Interviewer: The target is a phosducin domain-containing protein from land plants, possibly just one domain of it: MREATRVVRFGSVVPISGSDFVREVSQAPADVWVVVLLYKDGIQECGILLGCLEELARRYPATKFVKIISTDCIPNYPDRNLPTVLVYNNSAVKATYLGLHQFGLRKCTPEAVALALCQSDPVLT

The starting binder is a nanobody, numbered sequentially along its chain: DVQLQASGGGSVQAGGSLRLSCVASQNFSSREIMGWYRQVPGSQRERVALIYNDVTNYAGSVEGRFTISRDNAKNSIYLQMNNLKPEDSAVYYCRALTSWAYWGQGTQVTVSS

The two are predicted to dock like this:
Amino acid sequence: MREATRVVRFGSVVPISGSDFVREVSQAPADVWVVVLLYKDGIQECGILLGCLEELARRYPATKFVKIISTDCIPNYPDRNLPTVLVYNNSAVKATYLGLHQFGLRKCTPEAVALALCQSDPVLT
Amino acid sequence: DVQLQASGGGSVQAGGSLRLSCVASQNFSSREIMGWYRQVPGSQRERVALIYNDVTNYAGSVEGRFTISRDNAKNSIYLQMNNLKPEDSAVYYCRALTSWAYWGQGTQVTVSS
């Protein structure tokens, strides 16, 4: 364990554009975990997951949460993959989650999302 | 900072059971995610089980055999290990995943065939 102090930096899910992605996600500091939601307005499952992520952003303000309209991130990204979550750290994708079922088929809760995000890496802090 | 101490390890024959305990030096937050990890010499620590409120997550190798639980009144989490196999032999550690918790002392589990 190398980290004895953390800095509270965030606290909400911040909307970004495609032109912001490199600065906000890829170039985030190496000690910051970034959770990226690819979404579209009007897709109910995206709204469900976003509600969970907004709660987690409040609970874990040292983790950076952003959202981006899916086709602004990846041209022609298929709606069937939405919601998609990418986890970045140190300029690299650490995890990819396709679809709400990755977080709980019929009961997507902040707790279920948190455990899925943290199963391999210490994403929430 | 929260300090964590795991206990309850020991030697047992394959097929046996053990119950590990992990006590925190301070009350954990309701937002804390707790977990059990294990490590054999020469390997990295691997996740065994996580708990957040009443939601749990298990490594595939232990699902159905191990049960994590939490008792907030005692500042403790537990790992009930049933149907133990030799490959479960390791030092077991507990951790708070979202705070600046230091890895506590581990507890040795040895499963003989």

Where do they meet?

Designer: At a helical surface carrying the target's R59, E111, A114, L115, C118 and Q119, and at nearby loops including Y60, L124 and the N-terminus. The binder's CDR1 rests on R59 and Y60 and reaches C118, CDR2 covers E111 and L115, and framework R47 meets Q119. CDR3 touches the loops. All structures and binding changes here are computed, not measured, and reflect how a model judges each variant's interface.

Interviewer: What does L97V+A101D do in CDR3?

Designer: It is predicted to strengthen binding and becomes the working design. The contacts hardly explain why. L97 grazes the target's C118 and L124, the smaller valine grazes C118 and P122, and neither residue at 101 has a steady partner.

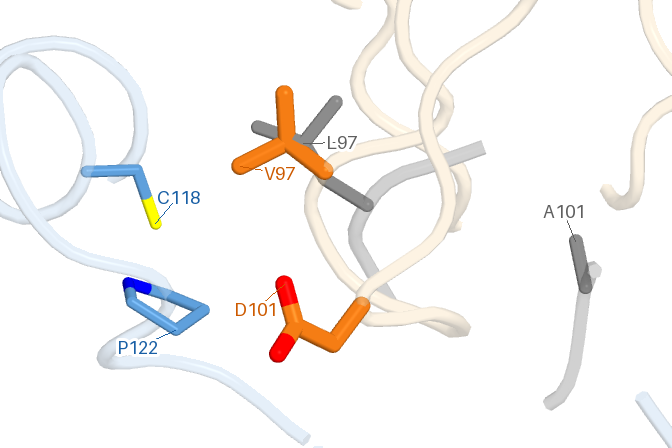
L97V+A101D near the target's C118 and P122, with old side chains gray, new ones orange and target residues blue, as in every close-up. Here and below, any dashes link polar atoms that lie close in one sampled model; the text counts only contacts that most of the models share.

Interviewer: And I33L+V97T?

Designer: That pair is predicted to weaken binding sharply, so it is dropped. The model cannot place the mutant with confidence. In CDR1, I33 lies against the target's A114, L115 and C118, and leucine branches differently, while threonine puts a hydroxyl near the largely nonpolar C118 and P122. Either could be the trouble.

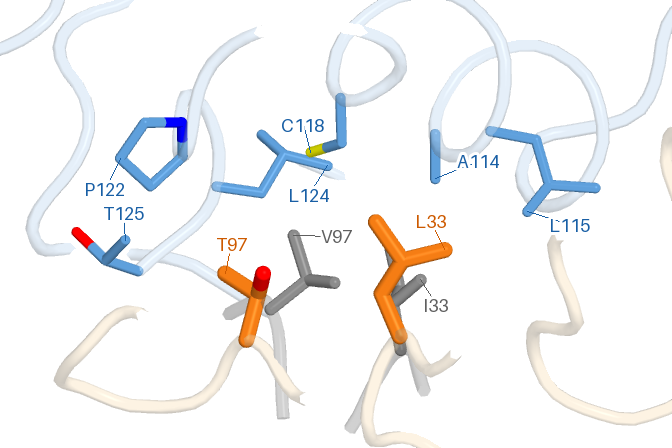
I33L+V97T with the target's A114, L115, C118 and P122.

Interviewer: How about R31N+Y52L+N53R, across CDR1 and CDR2?

Designer: Predicted binding strengthens, and this becomes the working design. R31 sits close to the target's R6, a like charge. Asparagine removes that pairing and keeps the backbone hydrogen bond to Y60. L52 gives up tyrosine's hydrogen bonds to R59 and Y60 but still covers E111 and L115. Where N53 only brushes E111, arginine forms a salt bridge. Better charge matching is a plausible reason, though no swap can be credited alone.

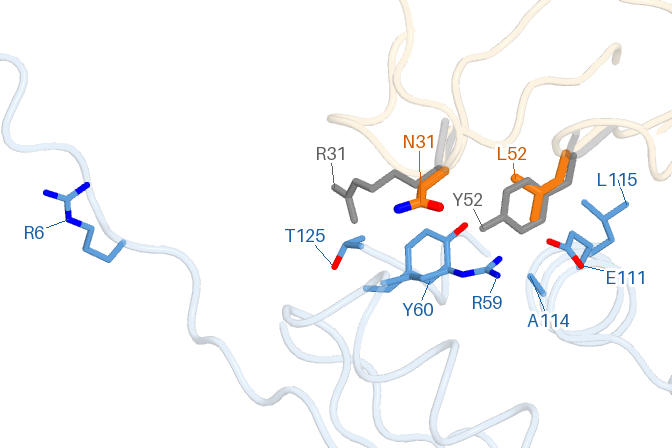
Y52L and R31N with the target's R6, R59, Y60, E111 and L115.

Interviewer: What happens with N31H+V55F?

Designer: It is predicted to weaken binding and is set aside. Histidine keeps asparagine's contacts with the target's R59 and Y60. In CDR2, V55 touches both E111 and L115, whereas phenylalanine reaches only E111, so the ring may fit this spot poorly.

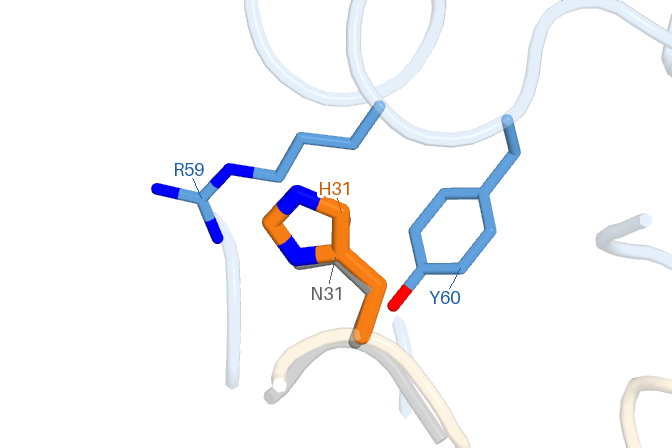
N31H beside the target's R59 and Y60.

Interviewer: What about L52K+V97I?

Designer: The prediction is much weaker binding, and the working design stays. No reliable binding arrangement emerges. Lysine brings a charge to where L52 covers the target's E111 and L115, which could be costly beside a leucine despite the nearby glutamate. Isoleucine also enlarges the side chain facing P122, so the blame is uncertain.

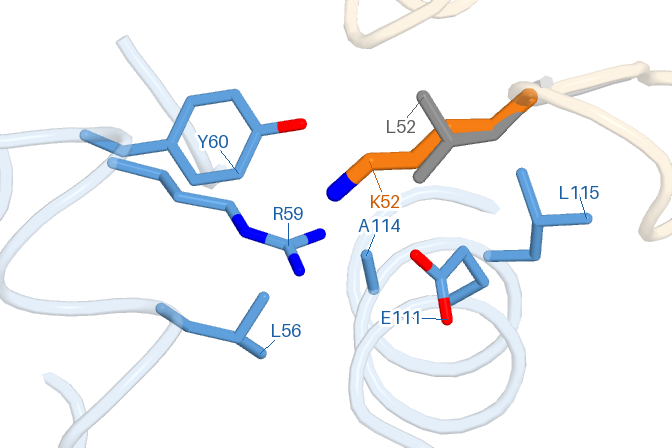
L52K laid onto the earlier design's pose, with the target's R59, Y60, E111 and L115.

Interviewer: And N31V+V55L?

Designer: Binding is predicted to weaken greatly, so neither swap is kept. V31 retains the contacts with the target's R59 and Y60, and L55 adds A112 to E111 and L115. The binder's R53 stops nestling against E111, but that hardly explains so large a drop. Both mutants that enlarge V55 fare worse, although both also change N31.

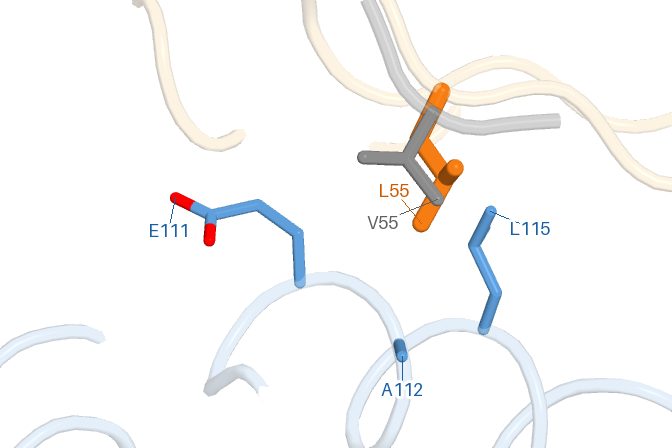
V55L with the target's E111, A112 and L115.

Interviewer: What comes of V97F+T98G in CDR3?

Designer: This mutant is predicted to strengthen binding and takes over as the working design. Valine touches the target's P122, while phenylalanine spans P122 and C118, a nonpolar surface suited to a ring. Glycine gives up most of threonine's contact with Y60 and L124. Around them, the binder's R95 settles on P122, W100 gains T5, and I33 moves from L115 and C118 to L124. The loop seems to seat itself differently.

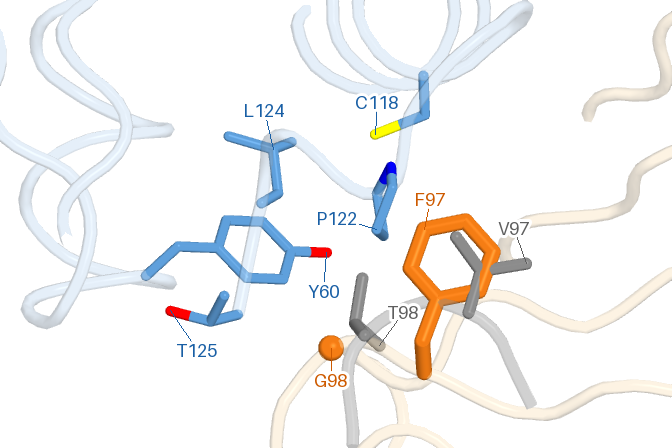
V97F+T98G with the target's Y60, C118, P122 and L124.

Interviewer: How does R95S+G98W fare?

Designer: It is predicted to weaken binding severely and is discarded. Serine loses R95's contact with the target's P122. Glycine at least skims Y60, L124 and T125, but tryptophan finds no lasting partner. The binder's W100 also leaves A4 and T5 for P122, suggesting that CDR3 is displaced.

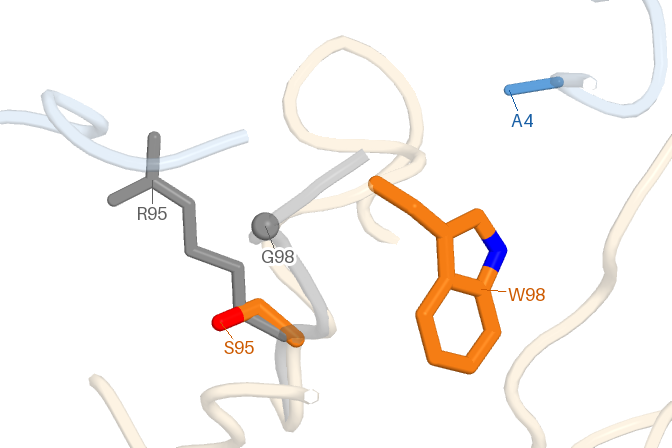
R95S+G98W, with the old binder laid onto the new pose and the target's A4 drawn.

Interviewer: And N31G+S99G?

Designer: Predicted binding weakens, so the working design is unchanged. G31 keeps the backbone hydrogen bond to the target's Y60 but has no side chain to lay against R59 and Y60. Position 99 stays marginal, brushing L124 and T125 instead of R6 and T125. Lost packing or added flexibility could account for the result.

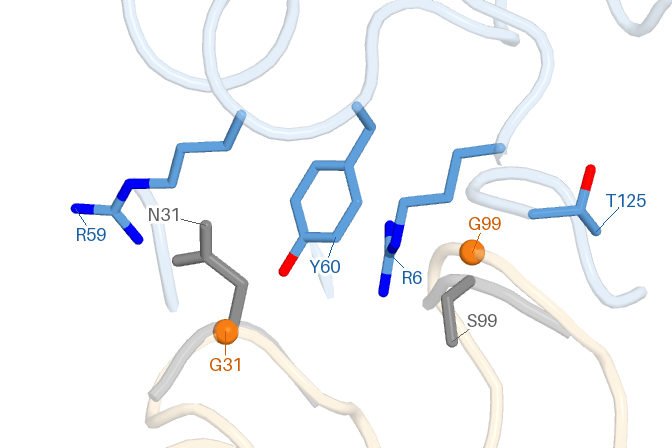
N31G+S99G with the target's R6, R59, Y60 and T125.

Interviewer: What does L52V+N57Y do in CDR2?

Designer: A large loss of binding is predicted, and the pair is left behind. Valine still touches the target's E111 and L115, and tyrosine meets L115 as asparagine does. Elsewhere, the binder's W100 loses A4. These contacts don't explain the size of the loss.

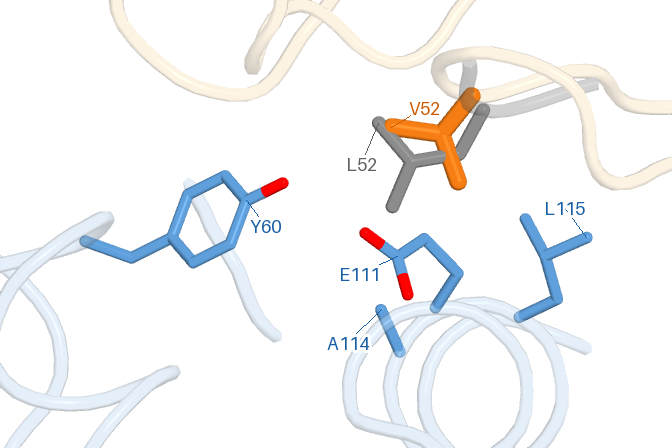
L52V with the target's Y60, E111, A114 and L115.

Interviewer: What about R53K+G98R?

Designer: It is predicted to weaken binding markedly and is not kept. Lysine preserves the salt bridge to the target's E111 and, like arginine, lies near the positive R59. R98 only grazes T125. The binder's I33 returns to the helix, but R95 loses P122, W100 loses T5, and R47 loses its hydrogen bond to the Q119 backbone. As with tryptophan, a long side chain at 98 may unsettle the loop.

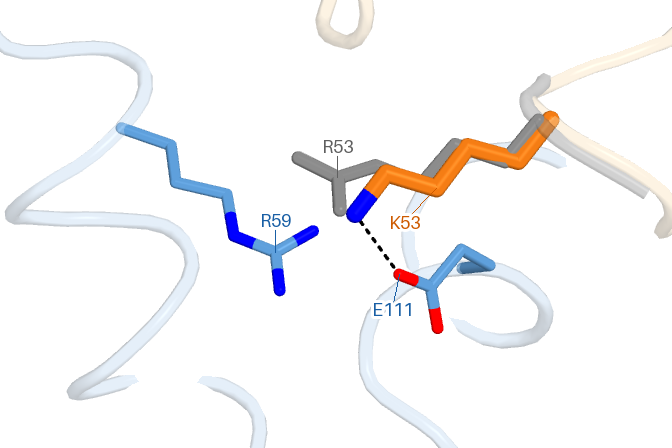
R53K with the target's R59 and E111.

Interviewer: And L50A+R95L?

Designer: Binding is expected to weaken a great deal, so the working design stands. In CDR2, L50 covers the target's L115 and C118, while alanine scarcely reaches L115. Leucine at 95 fails to hold P122. The whole binder shifts, and its N31 no longer rests on R59 and Y60. Removing two supports together may let it slide.

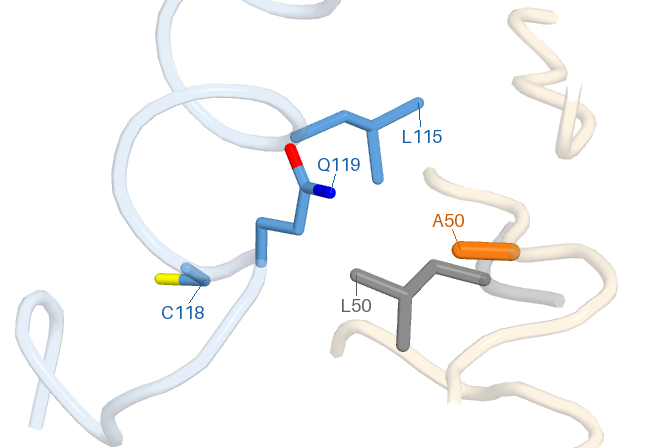
L50A with the target's L115, C118 and Q119.

Interviewer: How about G98T+W100F?

Designer: Predicted binding is about the same, and the swaps are not adopted. Threonine regains the target's Y60 and L124, while the binder's R95 loses P122. Tryptophan lies along A4, T5 and R6, but phenylalanine keeps only A4. Gains and losses may cancel. With threonine restored at little apparent cost, F97 looks the likelier source of the earlier improvement.

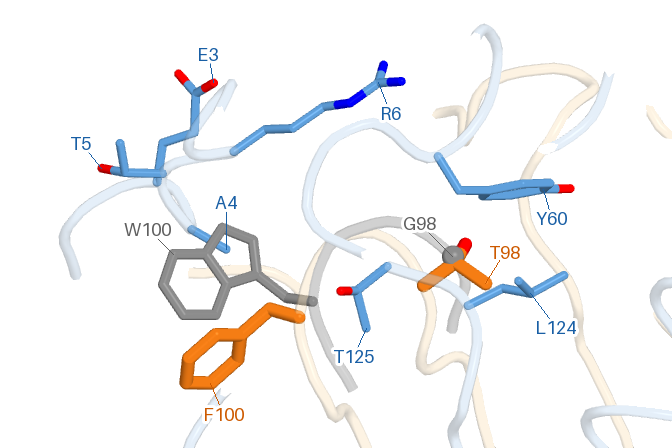
G98T+W100F with the target's A4, T5, R6, Y60 and L124.

Interviewer: What happens with S99R+W100F?

Designer: The prediction shows essentially no change in binding, so the working design remains. Serine only skims the target's R6 and T125, whereas R99 hydrogen-bonds to R6 through its backbone, which needs no particular side chain. F100 now rests on R6 alone, and the binder's D1 touches the target's M1. The N-terminal stretch seems to accept either ring.

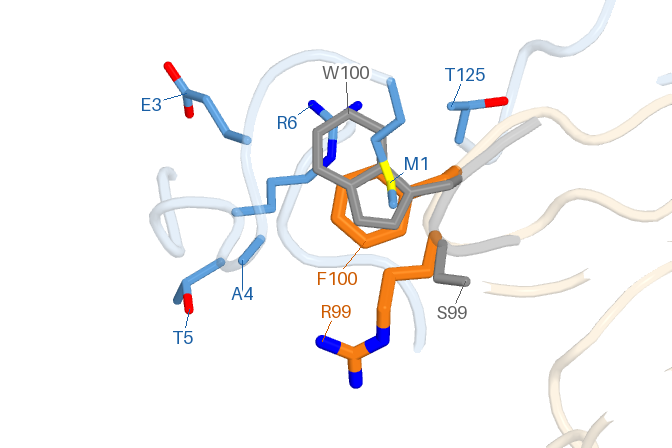
S99R+W100F with the target's M1, A4, T5, R6 and T125.

Interviewer: And I33Y+R95K+D101E?

Designer: Together they are predicted to weaken binding substantially, and none is kept. Tyrosine extends I33's contact with the target's L124 to L115 and C118, and hydrogen-bonds to the L124 backbone. But K95 loses P122, the binder's F97 loses C118, and W100 loses A4 and T5. E101 remains peripheral, like the aspartate. Tyrosine may crowd CDR3, or lysine may lack the broad, flat end that arginine can lay against a proline.

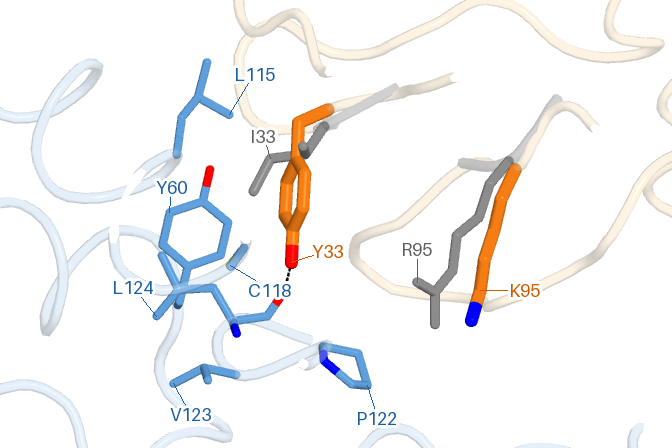
I33Y and R95K with the target's L115, C118, P122 and L124.

Interviewer: What does L50I+R95G do?

Designer: It is predicted to weaken binding heavily and is dropped. Isoleucine keeps leucine's contacts with the target's L115 and C118. Glycine loses P122, and the binder's W100 again leaves A4 and T5. Every mutant replacing R95 fares far worse, which suggests that arginine supports CDR3, though it is never swapped alone.

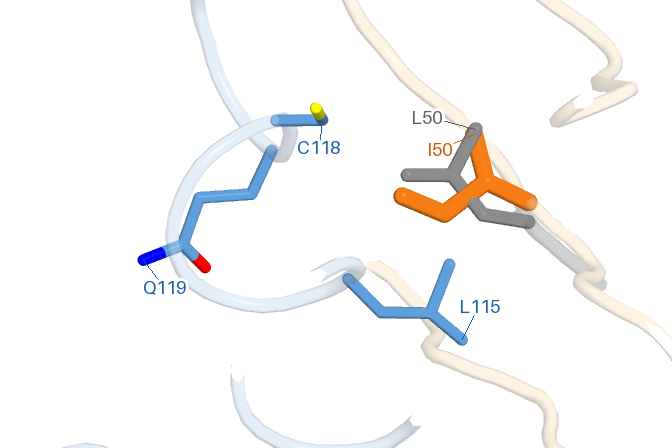
L50I with the target's L115, C118 and Q119.

Interviewer: Which design comes out best overall?

Designer: The one carrying R31N+Y52L+N53R+L97F+T98G+A101D. It is predicted to bind far more strongly than the start, with a confidently modelled interface. Its sequence is: DVQLQASGGGSVQAGGSLRLSCVASQNFSSNEIMGWYRQVPGSQRERVALILRDVTNYAGSVEGRFTISRDNAKNSIYLQMNNLKPEDSAVYYCRAFGSWDYWGQGTQVTVSS

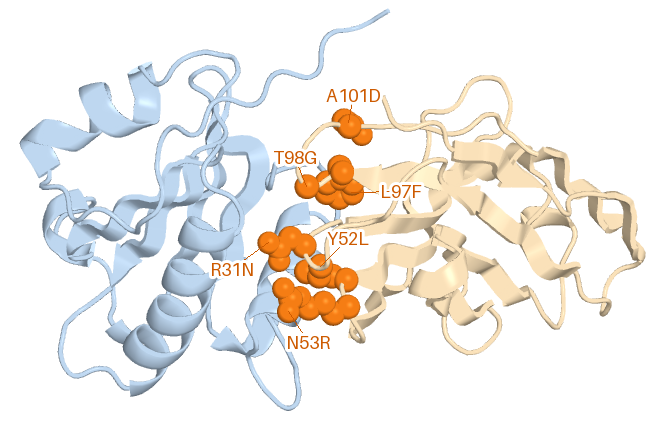
The whole final complex, with the target pale blue, the binder pale orange and side chains that differ from the start as orange spheres.

Interviewer: So what does this target want from a binder?

Designer: The predictions favor nonpolar cover for the target's L115 and C118, with leucines at binder positions 50 and 52 and a compact valine at 55, flanked by N57. They favor arginine at 53 to pair with the target's E111, and a small, neutral asparagine at 31 against R59 and Y60. The binder's R47 holds the Q119 backbone, and I33 meets L124.

In CDR3, they favor phenylalanine at 97 across the target's C118 and P122, arginine at 95 against P122, glycine or threonine at 98, and an aromatic ring at 100 along the N-terminal stretch.

They argue against replacing R95, putting bulk at 55 or 98, shrinking 50 or 52, charging 52, or placing a positive side chain at 31 near the target's R6. Since every mutant combines swaps, these preferences are inferences from the overall pattern.